Mutating an antibody Fv against a cupin domain-containing protein

The target is a cupin domain-containing protein from Eubacteriales, possibly a single domain of it: MEKVYRFNQSEKKLVEKILDDDVAMINHMILNQEDALPEHDSNSNVYLIVVRGAISAQLGDNPAKRYEEGSIINIPGKIKMNISNVDSDQAEFFVVKAPSPRLYK

The starting Fv, with its heavy (H:) and light (L:) chains each numbered sequentially, is: VH: EVKLEESGGGLVQPGGSMKLSCVASRFDSILLPMNWVRQSPEKGLEWVAQIQPKSNNYATHYAESVKGRFTISRDDSKSSVYLQMNNLRAEDTGIYYCTGVSWANWGQGTLVTVSA VL: DIVMTQAAPSVPVTPGESVSISCRSSKSILNENQGIVLYWFLQRPGQSPQLLIYRASKRASGVPDRFSGSGSGTAFTLRISRVEAEDVGVYYCMQASFYPFTFGAGTKLELK

A model of the two together, with the target as the first chain:
């Protein structure tokens, strides 16, 4: 049987966890202009789904690259990530971790 | 809302030195690239320097006209960016602004006058 | 260095008219990682520059919709429909696709 989850349809800065189970973790983010997430390594296989605005992502040792809405970016585990919104009014994106970080080695 | 405030300008003789400061009043420290831009009646707006954040090893970039004379730096704990200007010339005279990577927020600027 | 050329140093205008301001780059400003990074600013007398357009065509927050930007390759245009008295000032284009970042010399919008 299906389970239904909901995400906040806000126009404000937001960091929220939508779900976290053994299959996956899904986070929902809204960043204002010139906001950056702290640098960290990915703790599972990640899909970033950009649904509004654009993000700048510096992955591993590669130069930062701009990803606009409509992009889905697959990032392997244990990759250094620097995610920011450098110029859009707001950047809204989902972070899907599969498998869930609780099961990732 | 980000507020930027430049300071440290004033009158200086050719060959002299001066250090400019820019303080950001954000909830967070400055985590993204920061720029210095200057403006003079003769040349209009001119980009001077940029400093990258810690995630890019604080890498710096300069306009050719200031390479070797100017040094951009930052202190993230103070949300501050600096411009050390050495061997100043008359053509360095102008209003100096700091601005972030979005180019949407500018301070009021600080006047630097290089005159005998 | 990429030279940004604004061919018209000034443009006289009557309120209510529409005007276009041109900016041309000496080479393509398309960056493989960043796209086209072209800005338009308005500077009113005694004020700091105000961002109007980013990424050639996107309006900055709070900028009226009578301002629009377009262009690609090496040719870029700022259009102001139904000019108002408050639009008077100097308009600058700037590229930040490649170091060193470079401004045009400005185009002054003046009332007739």

All structures here are computed models, and the binding outcomes drawn from them are predictions, not measurements.

The first variant, H:L32F in CDR-H1, is expected to hurt binding severely. The original leucine rests against target E34 and A36, whereas the phenylalanine variant has no reliable modeled placement on the target. A rigid aromatic ring may fit poorly in a space that suits a branched aliphatic side chain. The starting design remains the parent sequence.

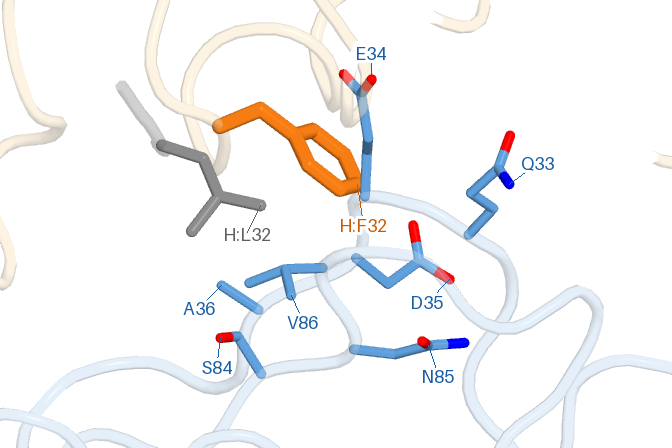
H:L32F is overlaid on the parent pose, with the old side chain gray, the new one orange, and target Q33 to A36 and S84 to V86 blue. Here and below, any dashes link polar atoms that lie close in one sampled model; the text follows the consensus of the predictions, so the two can differ.

H:G100Q, in CDR-H3, is expected to hurt. Glycine only grazes target E34, while glutamine lies against it and forms a hydrogen bond, and H:N105 also gains a hydrogen bond to E34. However, H:L32 loses its packing with target A36, and H:V101 with target E34. Making room for glutamine seems to cost more in neighboring contacts than the new bonds repay, and glycine stays.

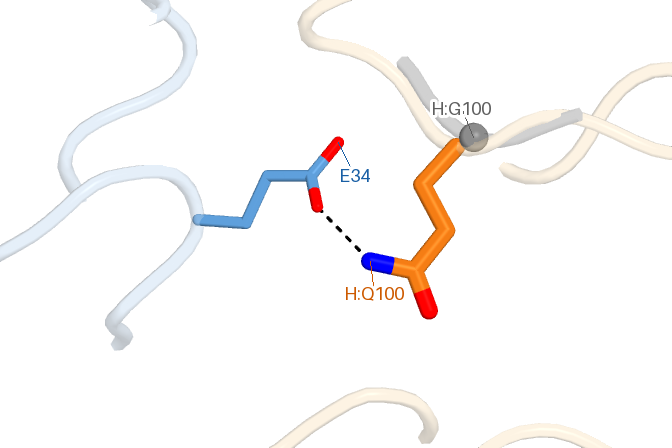
H:G100Q is shown beside target E34.

In CDR-L1, L:E32W is expected to hurt greatly. The glutamate makes only glancing contact with target K65, yet with tryptophan the complex cannot be modeled confidently. So slight a contact does not explain the result, although losing a negative charge near a lysine and adding a bulky ring could both contribute.

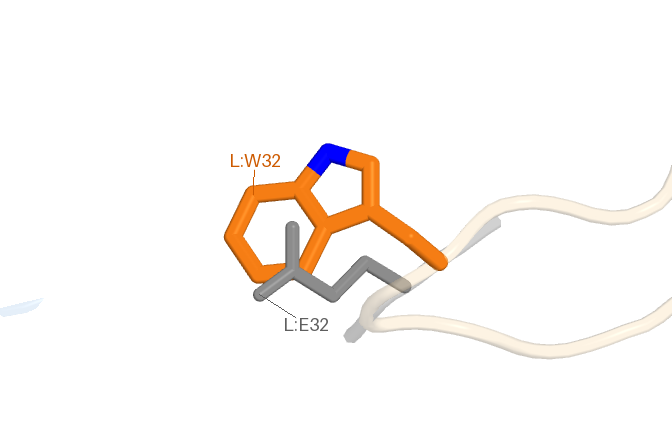
L:E32W is overlaid on the parent pose, with no target residue near enough to draw.

Next door, L:N33M is also expected to do substantial harm. Asparagine sits against target K65 while its backbone hydrogen bonds to the backbone of target R66, and the methionine variant finds no dependable pose. Methionine has the same backbone groups, so the short polar side chain may matter for holding the loop in a shape that allows this pairing. The parent sequence is unchanged.

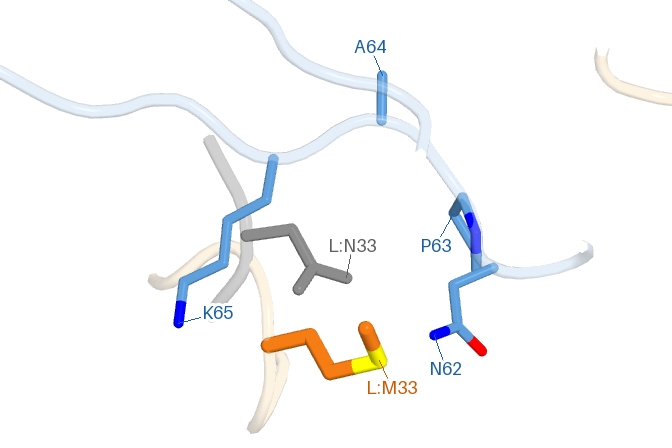
L:N33M is shown with target N62, P63, A64 and K65.

H:V101P, in CDR-H3, is expected to help. Proline lies against target E34 and V86 just as valine does, so the contacts alone do not account for the gain. Its ring restricts backbone rotation while offering a compact nonpolar surface, which may steady the loop in a shape that fits the target. This variant becomes the parent sequence.

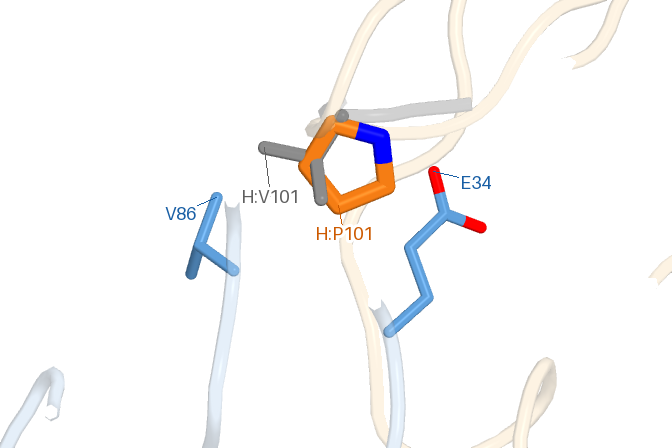
H:V101P is shown with target E34 and V86.

On this new parent, H:L32M is expected to hurt badly. Methionine keeps the leucine's contact with target E34 but loses that with A36, and in CDR-H2 the hydrogen bond from H:N56 to target Q58 disappears. Since phenylalanine and methionine are both hydrophobic, the site appears to depend on leucine's particular branched shape. Leucine is retained.

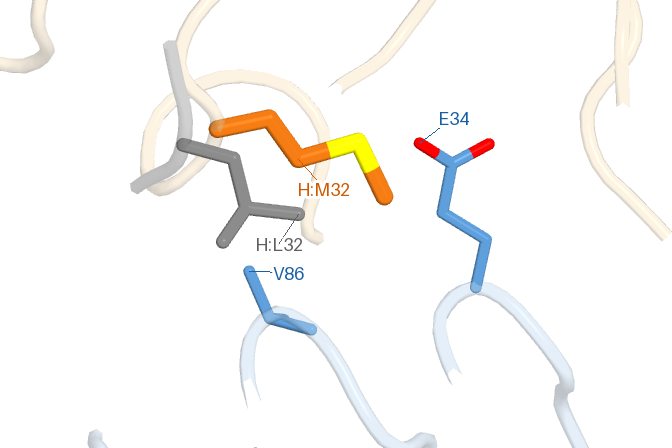
H:L32M is shown with target E34 and V86, with the parent binder overlaid on the variant's pose.

The mutation L:E32L is expected to hurt. The glutamate's faint contact with target K65 gives way to a leucine with no consistent target partner. Leucine and tryptophan both replace an acid with an uncharged, hydrophobic group, which suggests that attraction to the lysine or a preference for solvent matters here. The contacts establish neither explanation.

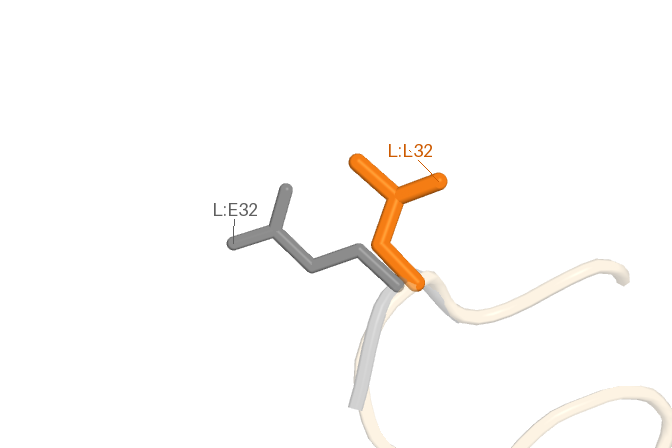
L:E32L is shown with no target residue close enough to appear.

In CDR-H3, H:S102N is expected to weaken binding sharply. Serine nestles against target Q33 and E34, hydrogen bonding to E34 through both its backbone and its side chain. With asparagine, the binder's position becomes uncertain. An amide can also donate hydrogen bonds, but it is larger than a hydroxyl and probably cannot reproduce this close geometry. Serine stays.

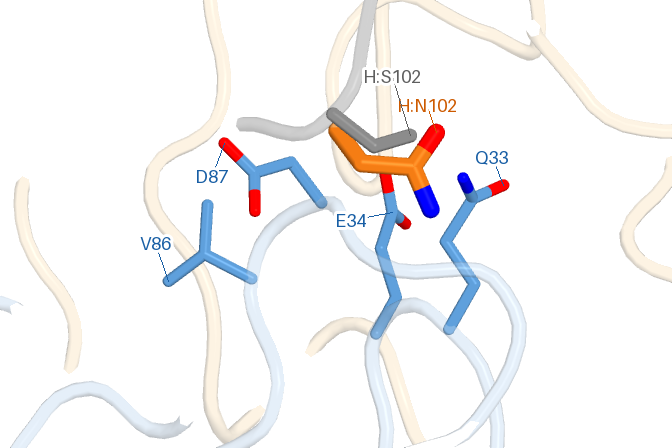
H:S102N is overlaid on the parent pose near target Q33, E34, V86 and D87.

H:L31R, in CDR-H1, is expected to help. Leucine reaches only target A36, whereas arginine extends along A36, L37 and P38 and hydrogen bonds to the backbone of A36. Nearby, H:D28 gains its own hydrogen bond to that backbone. Arginine combines a long aliphatic stem for packing with a tip that donates hydrogen bonds, a plausible match for an accessible loop. These gains apparently outweigh placing a positive charge near target K13. The mutation joins H:V101P in the parent sequence.

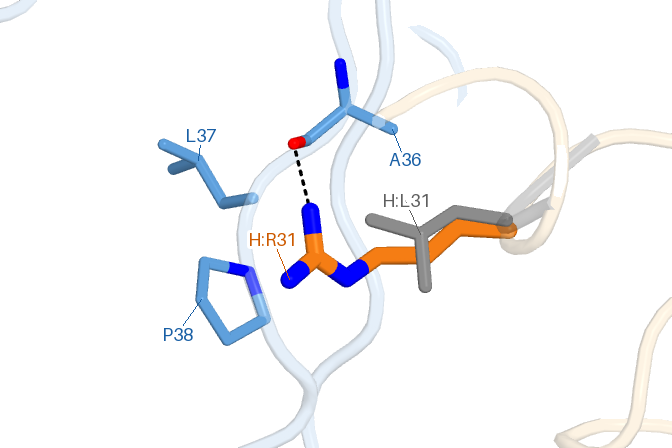
H:L31R is shown with target A36, L37 and P38.

Against that parent, H:P101Y is expected to hurt. Tyrosine still touches target V86, but a backbone hydrogen bond to target E34 replaces the proline's packing there. L:Y54 also gains a hydrogen bond to the backbone of target S88. As with H:G100Q, added hydrogen bonds do not ensure a better prediction. Proline's compact fit and rigidity may be worth more, and it is kept.

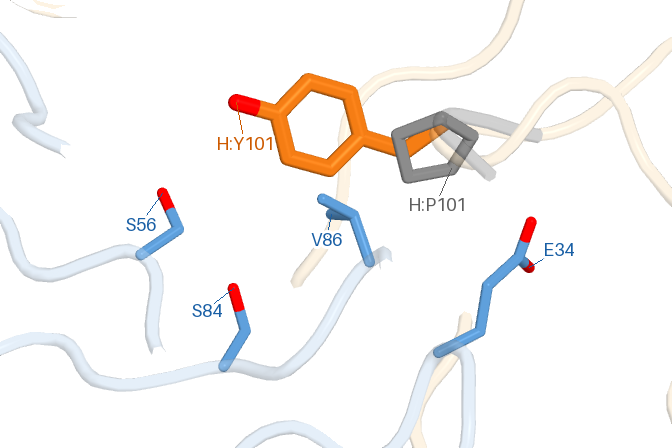
H:P101Y is shown with target E34, S56, S84 and V86.

H:S102Y is expected to hurt severely. Where serine hydrogen bonds to target E34 and fits against Q33, tyrosine yields no trustworthy complex. It preserves a hydroxyl but carries it at the far end of a large ring. Together with the asparagine variant, this suggests that hydrogen bonding ability is of little use here unless the side chain is also small.

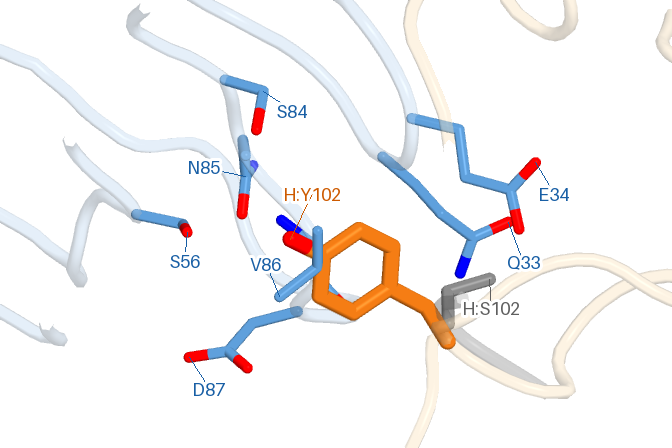
H:S102Y is overlaid on the parent pose among target Q33, E34, S56 and S84 to D87.

A large loss of binding is expected from H:R31G. Glycine removes the side chain that runs along target A36 to P38 and bonds to the A36 backbone, and the model no longer settles on a clear pose. Lost contact surface is a likely cause, perhaps compounded by greater flexibility in CDR-H1.

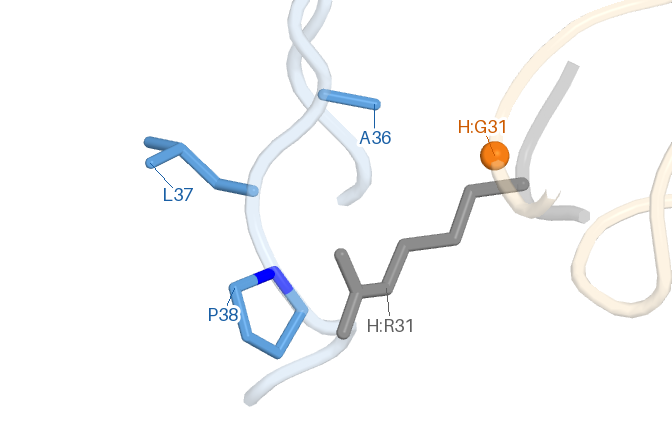
H:R31G is overlaid on the parent pose beside target A36, L37 and P38.

At the same position, H:R31V is expected to hurt greatly. Valine only brushes target A36 and lacks the arginine's hydrogen bond and its reach to L37 and P38. The effect spreads, as H:D28 loses its hydrogen bond to the A36 backbone and H:L32 loses its packing with A36. Arginine, which stays, thus seems to support its neighbors' contacts as well as its own.

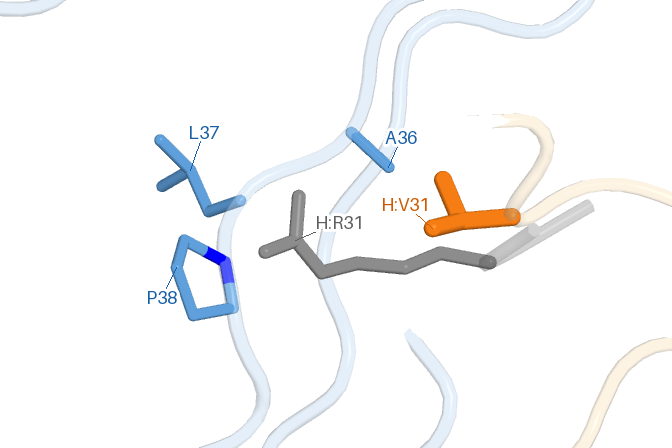
H:R31V is shown with target A36, L37 and P38.

H:D28Q, also in CDR-H1, is expected to leave binding about the same. Aspartate forms a salt bridge with target K13 but sits near the like charge of target D35. Glutamine gives up both charge interactions and the packing with A36, while keeping contact with D35 and the hydrogen bond to the A36 backbone. Elsewhere, H:S102 trades packing with target Q33 for D87, and L:Q34 gains hydrogen bonds to target R66. Gains and losses plausibly cancel, and the parent sequence keeps aspartate.

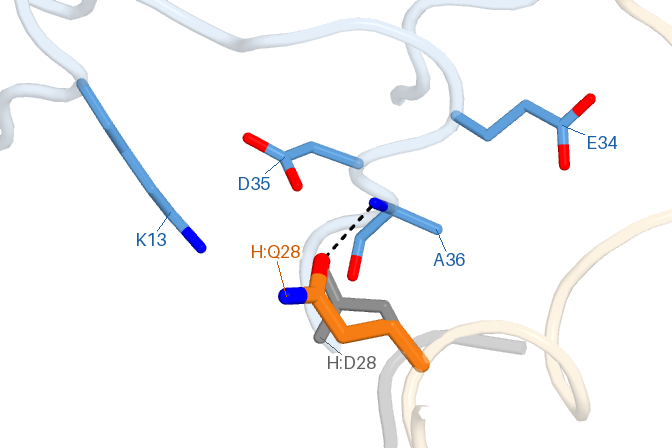
H:D28Q is shown with target K13, E34, D35 and A36.

H:R31I is expected to hurt badly. Isoleucine touches target A36 but neither hydrogen bonds to it nor extends to L37 and P38. As with valine, H:D28 loses its bond to the A36 backbone and H:L32 its packing there, and a new contact between H:S102 and target D87 does not appear to compensate. Across the residues tried at this position, length and a polar tip seem more useful than hydrophobic bulk.

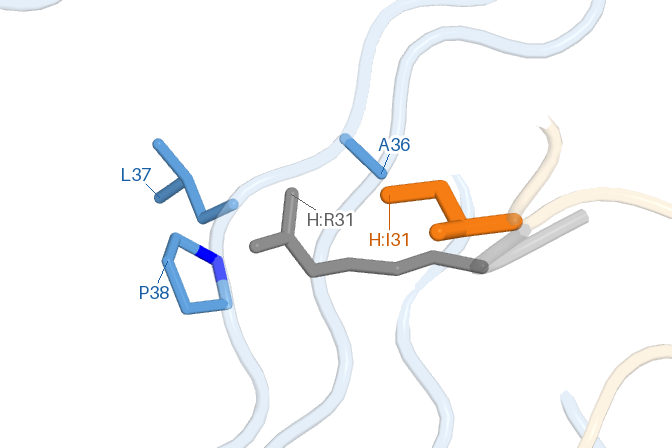
H:R31I is shown with target A36, L37 and P38.

In CDR-H3, H:P101R is expected to hurt severely. Proline fits against target E34 and V86, but the arginine variant cannot be placed with confidence. A positive charge might seem a natural partner for E34, yet both arginine and tyrosine fare worse than proline, suggesting that compact shape matters more here than opposite charge. The mutation is not adopted.

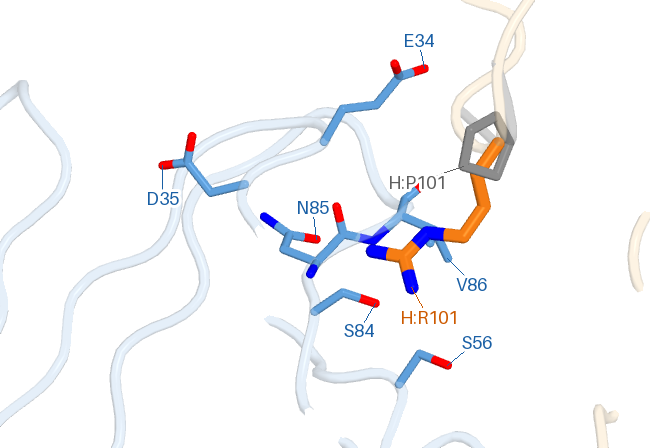
H:P101R is overlaid on the parent pose near target E34, D35, S56 and S84 to V86.

The best design overall carries H:V101P and H:L31R. Its interface is modeled with confidence, and it is predicted to bind far better than the starting design.

Its sequence is: VH: EVKLEESGGGLVQPGGSMKLSCVASRFDSIRLPMNWVRQSPEKGLEWVAQIQPKSNNYATHYAESVKGRFTISRDDSKSSVYLQMNNLRAEDTGIYYCTGPSWANWGQGTLVTVSA VL: DIVMTQAAPSVPVTPGESVSISCRSSKSILNENQGIVLYWFLQRPGQSPQLLIYRASKRASGVPDRFSGSGSGTAFTLRISRVEAEDVGVYYCMQASFYPFTFGAGTKLELK

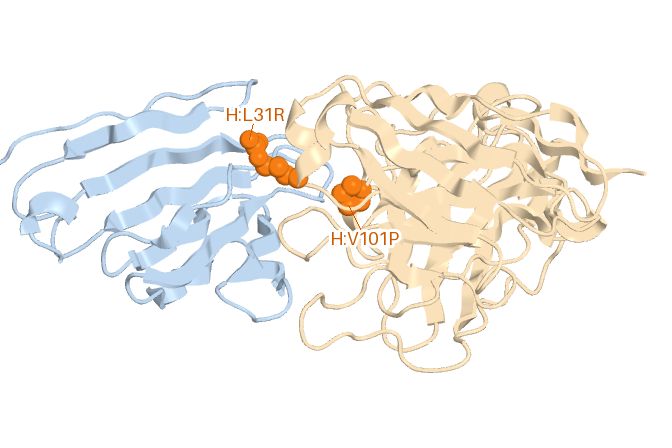
The whole final complex is shown with the target pale blue, the binder pale orange, and the side chains that differ from the start as orange spheres.

Against this target, the predictions favor a binder whose heavy chain fits closely around the loop from target Q33 to P38. In CDR-H1, they favor arginine at H:31, long enough to follow the loop and bond to its backbone, and leucine at H:32 against target E34 and A36. H:28 accepts either aspartate or glutamine. In CDR-H3, they favor small residues around target E34: glycine at H:100, a rigid proline at H:101 that also meets target V86, and serine at H:102 for close hydrogen bonding.

On the light chain, the predictions favor keeping the acidic L:E32 near target K65 and the polar L:N33 paired with the backbone of target R66. Other modeled contacts, untested by mutation, include H:R26 with target D35, H:N56 with target Q58, and L:Y54 with target D87 to D89. The changes to avoid are larger side chains at H:100 to H:102, shorter nonpolar ones at H:31, differently shaped hydrophobic ones at H:32, and hydrophobic replacements at L:32 and L:33. A new hydrogen bond is most likely to help the prediction when the packing around it is preserved.